The target is a bacterial HTH domain protein, with this sequence: MNVGLNVGLNKTEKKVIEILIENPSVTSVELAEKVGVTKRTIERAFKSLQEKKMIERIGSKRDGNWIVVR

The starting antibody Fv, its heavy chain (HC) and light chain (LC) each numbered sequentially: VH: EVQLVQSGAEVKKPGSSVKVSCKASGYTFNTLAFSWVRQAPGQGLEWMGEIFLIIDKAYYAQKFQGRVTITADESTSTAYMELSSLRSEDTAVYYCARLVLIGDIQEKYWGQGTLVTVSS VL: NFMLTQPHSVSESPGKTVTISCTRSSGSISSHPIQWYQQRPGSAPTTVIYRGSNRASGVPDRFSGSIDSSSNSASLTISGLKTEDEADYYCQSFDLSTKSWVFGGGTKLTVL

Every structure and outcome here was computed, and no affinity was measured.

## Candidate 1: LC F94D

We begin in CDR-L3, where LC F94 rested against R70, the target's last residue. For binding to the target, LC F94D was predicted to be beneficial, and it became the incumbent. The aspartate formed a salt bridge with R70, a plausible source of the gain, although the binder also shifted and picked up other contacts.

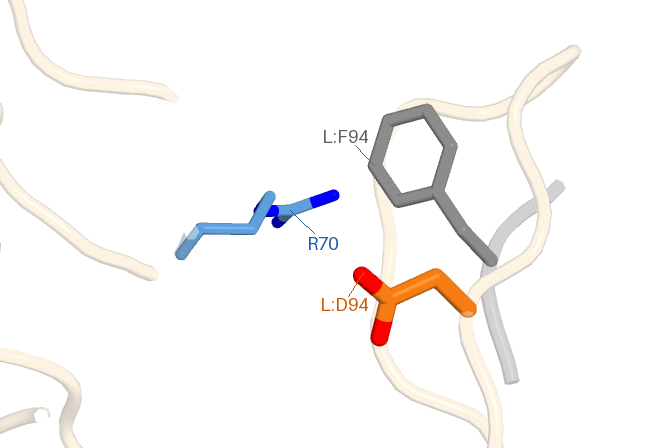
LC F94D beside target R70, with the old side chain in gray, the new one in orange and target residues in blue. Only one of the repeated predictions is pictured each time, with dashes for its possible hydrogen bonds; only those that persist from model to model count as bonds in the text.

## Candidate 2: HC I55Y + LC S100R

HC I55, in CDR-H2, lay against K14 and E18 on a target helix, while LC S100 only grazed target R70. In terms of predicted binding, the pair was a step backward from the incumbent. The tyrosine kept E18 but lost K14, and the arginine added no real contact. A poorer fit on the helix seemed likely, though neither mutation was tried alone.

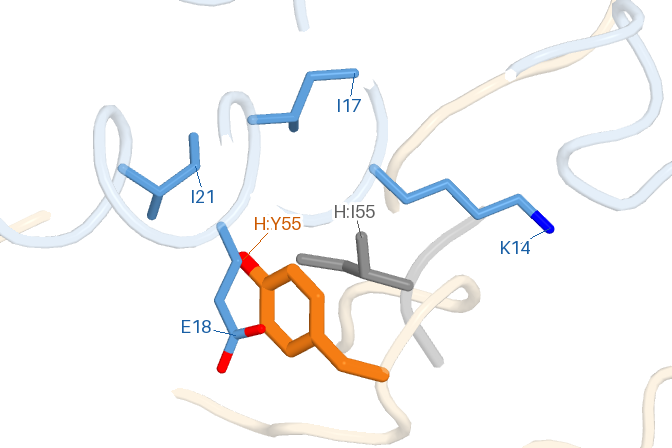
HC I55Y with target K14, I17, E18 and I21.

## Candidate 3: HC L32Y + LC D94F + LC K99N

HC L32, in CDR-H1, had no stable contact. LC D94 held its salt bridge to target R70, and LC K99 paired with target E22 and made a backbone hydrogen bond to R70. Carrying these three mutations, the design was predicted to bind more strongly, and it became the incumbent.

The tyrosine settled against target V69 and R70, the restored phenylalanine lay against R70, and the asparagine hydrogen-bonded to it. The binder moved, bringing HC A33 into a backbone hydrogen bond with R70. Enclosing the target's end may have outweighed the two lost salt bridges, but the credit belonged to the set.

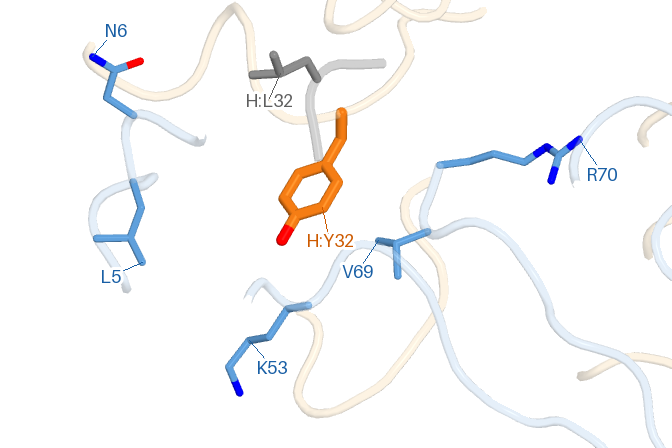
HC L32Y with target K53, V69 and R70.

## Candidate 4: HC I54W

Back in CDR-H2, HC I54 touched target L9. The computed change in binding for HC I54W was a large decrease. The tryptophan met target I17 instead, while HC K57 lost its salt bridge to target E18 and HC A33 its bond to R70. Perhaps the double ring was too bulky to fit without disturbing its neighbors.

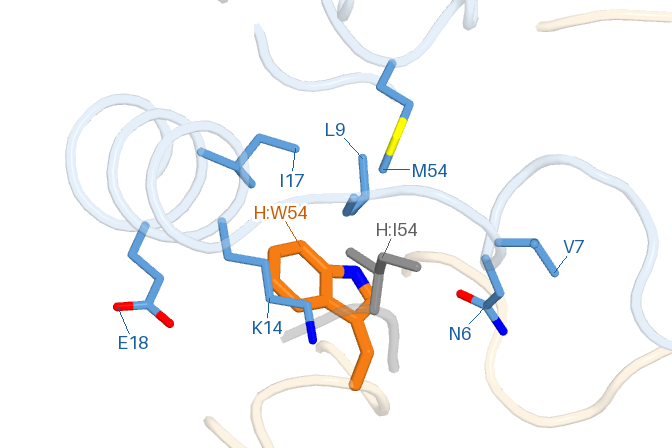
HC I54W among target L9, I17, E18 and M54.

## Candidate 5: LC R51S

LC R51, in CDR-L2, formed a salt bridge with E56 on a target strand. With serine in its place, predicted binding stayed put, and so did the incumbent. The serine had no lasting contact, and HC L101 took over from HC A33 in holding target R70. Either the bridge was worth little or that rearrangement compensated.

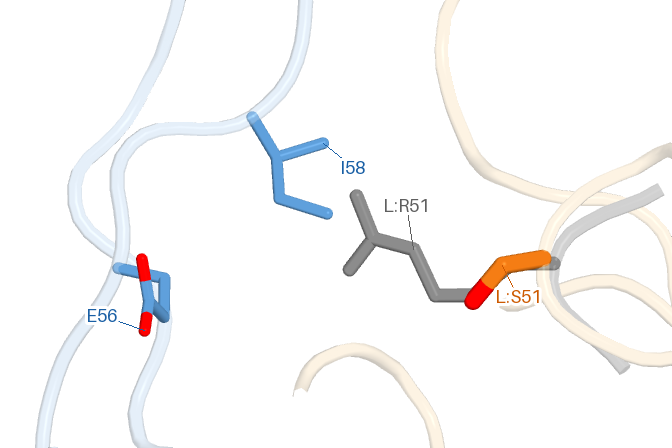
LC R51S with target E56 and I58.

## Candidate 6: HC Q106I

HC Q106, in CDR-H3, had no regular partner on the target at this stage. For modelled binding, HC Q106I was inconsequential, and it was not kept. The isoleucine found no partner either, which probably explained the indifference.

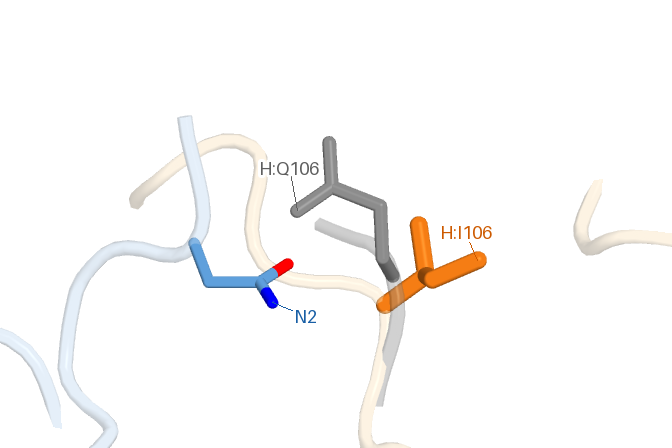
HC Q106I with target N2.

## Candidate 7: HC T28P + HC Y32F + HC Y59R

HC T28 brushed the target's N-terminus, and HC Y32 lay against target V69 and R70. HC Y59, in CDR-H2, covered target I21 and E22 and hydrogen-bonded to E22. In terms of predicted binding, this was a long step backward from the incumbent.

The proline remained peripheral and the phenylalanine kept its packing. The arginine, however, lost E22 and put a positive charge near target R70, and the HC K57 bridge to E18 broke as the binder shifted. That made position 59 a suspect, without isolating it.

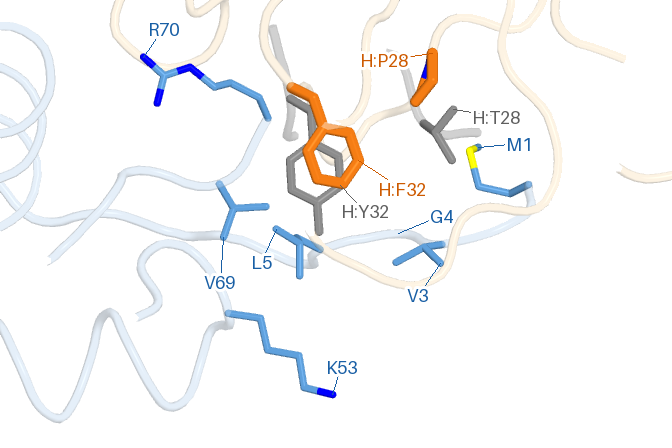
HC Y32F + HC T28P with target M1, V3, V69 and R70.

## Candidate 8: HC Y59L

Here HC Y59 alone was changed, at its seat on target I21 and E22. Carrying HC Y59L, the design was expected to be a much weaker binder than the incumbent. Leucine retained I21 but lost E22, the binder moved, and HC K57 again parted from target E18. Hydrophobic contact with I21 was apparently not enough.

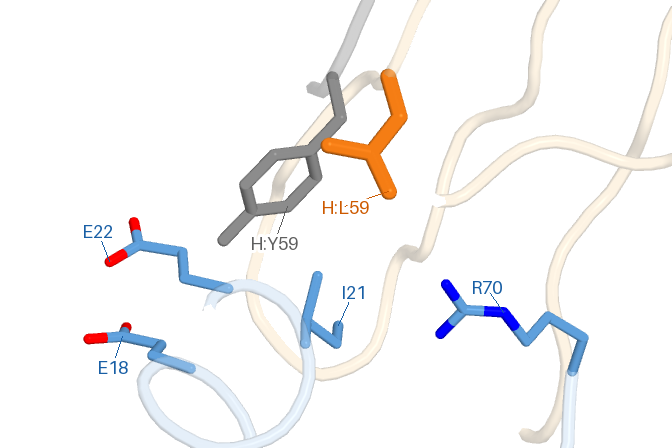
HC Y59L with target E18, I21, E22 and R70.

## Candidate 9: HC Y59H

Next, histidine replaced the same tyrosine, whose ring met the target helix and whose hydroxyl could reach E22. The predicted change in binding was a decrease. Histidine also held only I21, and the HC K57 bridge to E18 was lost. Its polar ring may have been a closer substitute than leucine, yet too short to bond with E22.

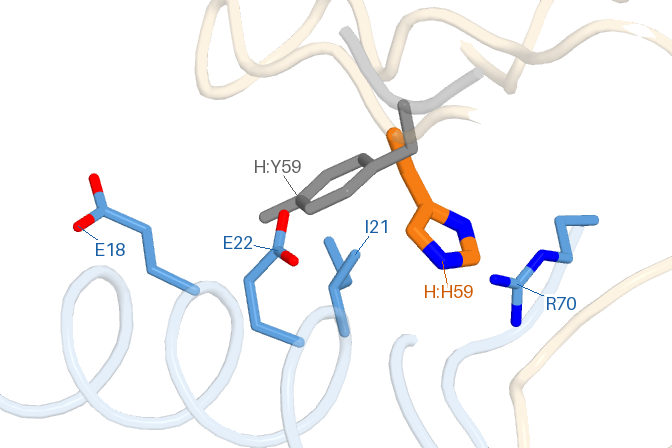
HC Y59H with target E18, I21, E22 and R70.

## Candidate 10: HC N30P + HC Y59F + HC I102L

HC N30 skimmed target N6, HC Y59 held I21 and E22, and HC I102, in CDR-H3, touched target E56 and V69. With these mutations, modelled binding went down sharply.

The proline made no stable contact, and the leucine added target I67. Phenylalanine, which is tyrosine without the hydroxyl, lost E22, and the HC K57 bridge to E18 went too. This fitted a role for the hydroxyl, although the other mutations could have contributed.

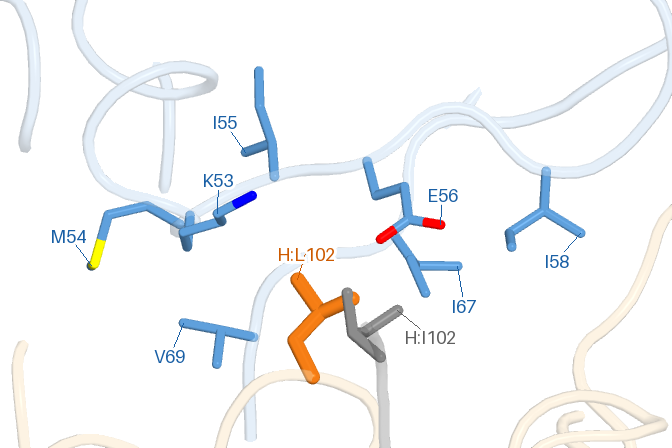
HC I102L with target E56, I67 and V69.

## Candidate 11: HC Y27V + HC N30V

Both CDR-H1 positions faced the target's N-terminal stretch, HC Y27 touching V3 and HC N30 just reaching N6. For predicted binding, the pair was inconsequential, and the incumbent stayed. Neither valine engaged the target, and HC A33 let go of R70, suggesting that these contacts were dispensable.

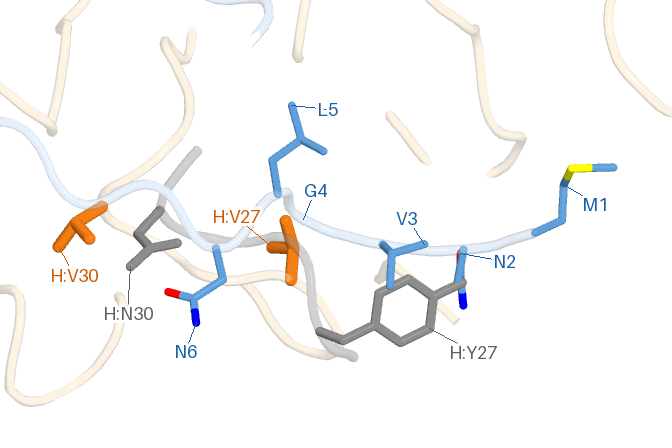
HC Y27V + HC N30V with target residues M1 through N6.

## Candidate 12: HC Y27R + HC E50Q + HC L101A

HC Y27 touched target V3, HC E50 in CDR-H2 formed a salt bridge with R70, and HC L101 grazed V69 and R70. In terms of computed binding, the combination fell far behind the incumbent.

The arginine and alanine had no firm contacts, and the glutamine scarcely reached R70. Since position 27 had already tolerated losing V3, neutralizing HC E50 was the likeliest cause, though it was not tested alone.

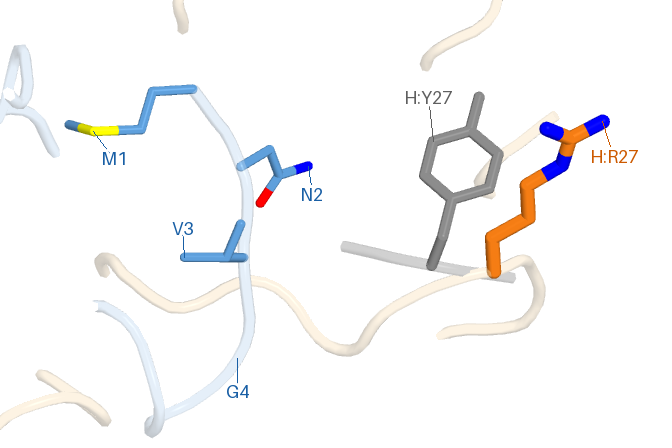
HC Y27R with target M1, N2, V3 and G4.

## Candidate 13: HC A33L + LC R51N

HC A33 touched target R70 and shared a backbone hydrogen bond with it, while LC R51 paired with target E56. Carrying both mutations, the design was predicted to be a stronger binder, and it became the incumbent.

The leucine lay against R70 without the backbone bond, and the asparagine hydrogen-bonded to E56. As the binder resettled, HC Y32 bonded to the backbone of target V69, HC L99 reached R70, and HC D104 formed a salt bridge with target K53. The gain may have come from this wider rearrangement, and neither mutation could claim it alone.

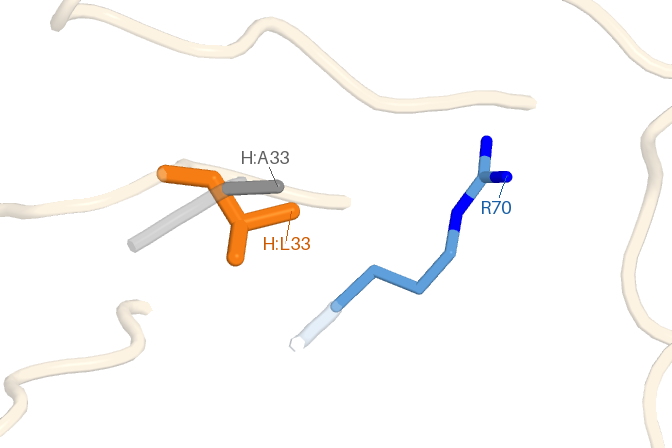
HC A33L beside target R70.

## Candidate 14: HC I54L + LC N51D

HC I54 now touched target L9 and M54, and LC N51 had its hydrogen bond to E56. The predicted change in binding was essentially none, and the pair was not kept. Leucine preserved both hydrophobic contacts. The aspartate put a negative charge beside E56 at no evident cost, again suggesting a tolerant position.

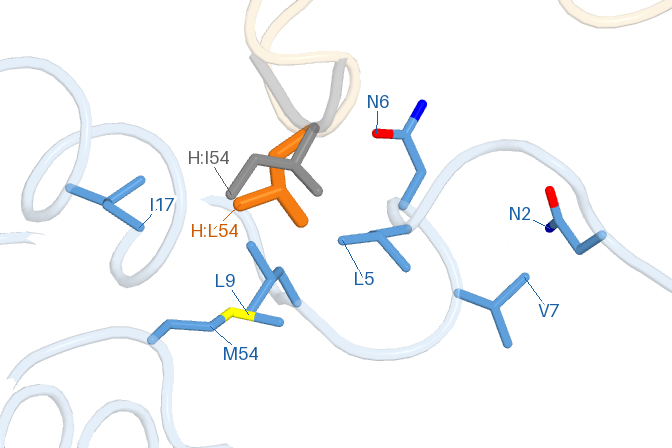
HC I54L with target L9, I17 and M54.

## Candidate 15: HC Y32R

HC Y32 sat against target M54 and V69 and hydrogen-bonded to the V69 backbone. With arginine there, predicted binding went down steeply. Only the packing against V69 survived at this position. The binder shifted, separating HC L99 from target R70, HC D104 from K53 and HC Q106 from E56. A flexible, charged side chain probably could not brace this patch as the ring had.

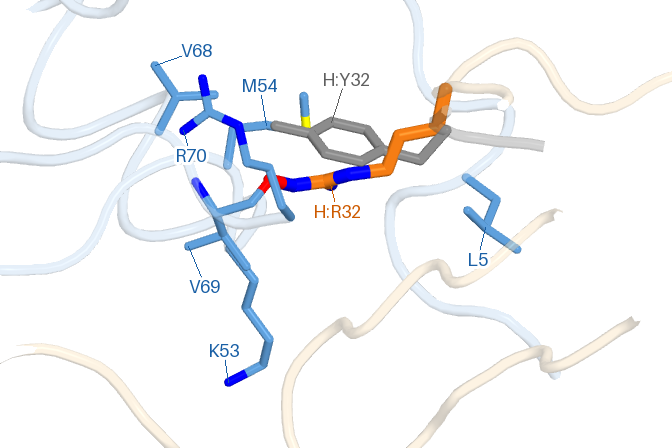
HC Y32R with target K53, M54, V69 and R70.

## Candidate 16: HC I54F

This mutation returned to HC I54 and its contacts with target L9 and M54. For computed binding, HC I54F made no real difference, and the incumbent stayed. Phenylalanine kept both and added target I17, but HC I55 lost I17 and HC F52 lost target V68, perhaps an even trade. One ring seemed to fit where tryptophan, in an earlier incumbent, had not.

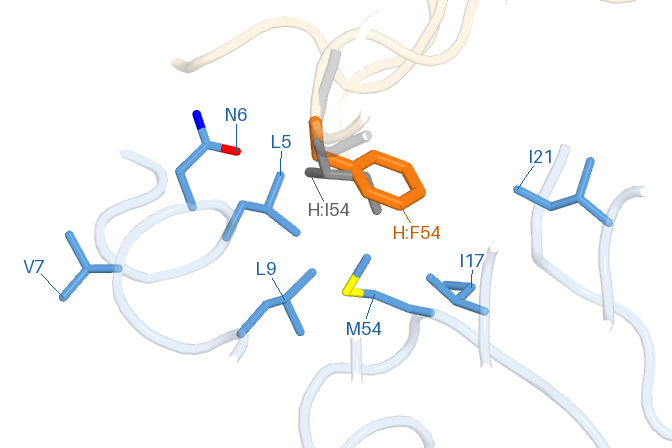
HC I54F with target L9, I17, I21 and M54.

## Candidate 17: HC Y59K + HC Q106F + LC P33W

HC Y59 held target I21 and E22, HC Q106 now bonded to E56 and touched V69, and LC P33, in CDR-L1, rested on target I58 and I67. In terms of predicted binding, the trio was a step backward.

The lysine kept I21 and formed a salt bridge with E22, the phenylalanine touched K53 and V69, and the tryptophan kept the proline's partners. However, the bridges from HC K57 to E18 and HC D104 to K53 disappeared, and those losses may have outweighed the new pairing.

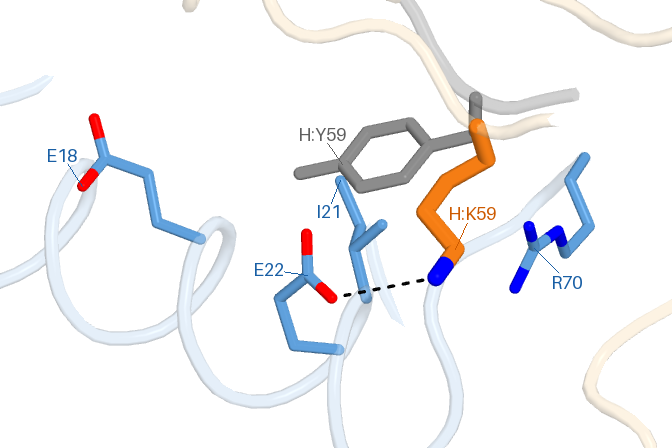
HC Y59K with target E18, I21, E22 and R70.

## Candidate 18: HC Y32F + HC Y59A + HC L99F

Both tyrosines combined packing with a hydrogen bond, HC Y32 to target V69 and HC Y59 to E22. HC L99, in CDR-H3, leaned on target R70. Carrying these mutations, the design was expected to bind far more weakly than the incumbent.

HC F32 moved onto target L5, M54 and V68 with no hydrogen bond, and the alanine hardly reached the helix. HC F99 touched V69 and R70, but that extra packing presumably could not replace what the tyrosines had supplied.

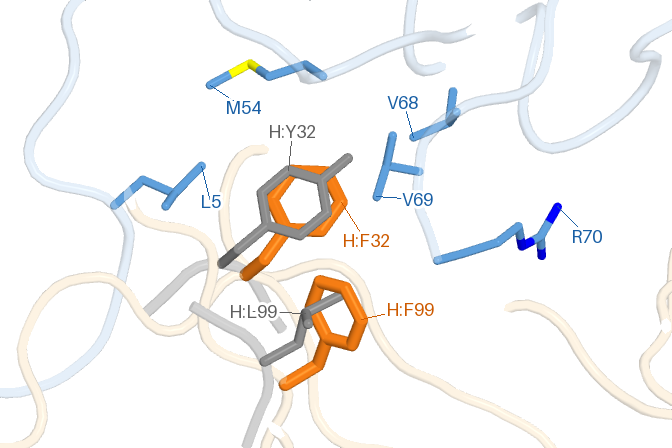
HC Y32F + HC L99F with target L5, M54, V68, V69 and R70.

## What the predictions favored

Candidate 13 was the best overall, with predicted binding far above the start. It carried HC L32Y + HC A33L + LC R51N + LC K99N, with LC F94 restored.

Its sequence: VH: EVQLVQSGAEVKKPGSSVKVSCKASGYTFNTYLFSWVRQAPGQGLEWMGEIFLIIDKAYYAQKFQGRVTITADESTSTAYMELSSLRSEDTAVYYCARLVLIGDIQEKYWGQGTLVTVSS VL: NFMLTQPHSVSESPGKTVTISCTRSSGSISSHPIQWYQQRPGSAPTTVIYNGSNRASGVPDRFSGSIDSSSNSASLTISGLKTEDEADYYCQSFDLSTNSWVFGGGTKLTVL

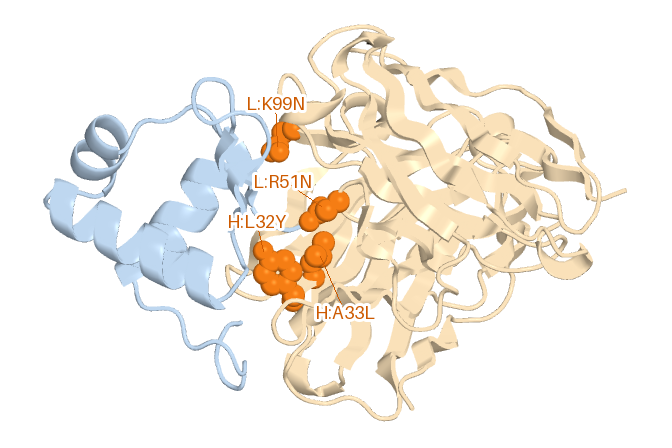
The whole final complex, with the target in pale blue, the binder in pale orange and side chains that differ from the start as orange spheres.

So what did this target want? First, the predictions favored enclosing its C-terminal end. Target R70 had an acidic partner in HC E50, a hydrogen bond from LC N99, and a surround of leucines and aromatics: HC L33, HC F52, HC L99, LC F94 and LC W101. Next door, tyrosine at HC 32 supplied packing and a bond to the V69 backbone.

Second, they favored a mixed surface along the target helix. Tyrosine at HC 59 both covered I21 and bonded to E22, HC K57 paired with E18 and E22, and isoleucine at HC 55 lay along K14, I17 and E18. Beside them, HC 54 accepted isoleucine, leucine or phenylalanine. Elsewhere, HC 27, HC 30 and LC 51 appeared more forgiving.

The predictions argued against tryptophan at HC 54, arginine at HC 32 and, less directly, removing the charge of HC E50. Most consistently, they favored leaving HC Y59 alone, since every candidate that replaced it was predicted to bind more weakly.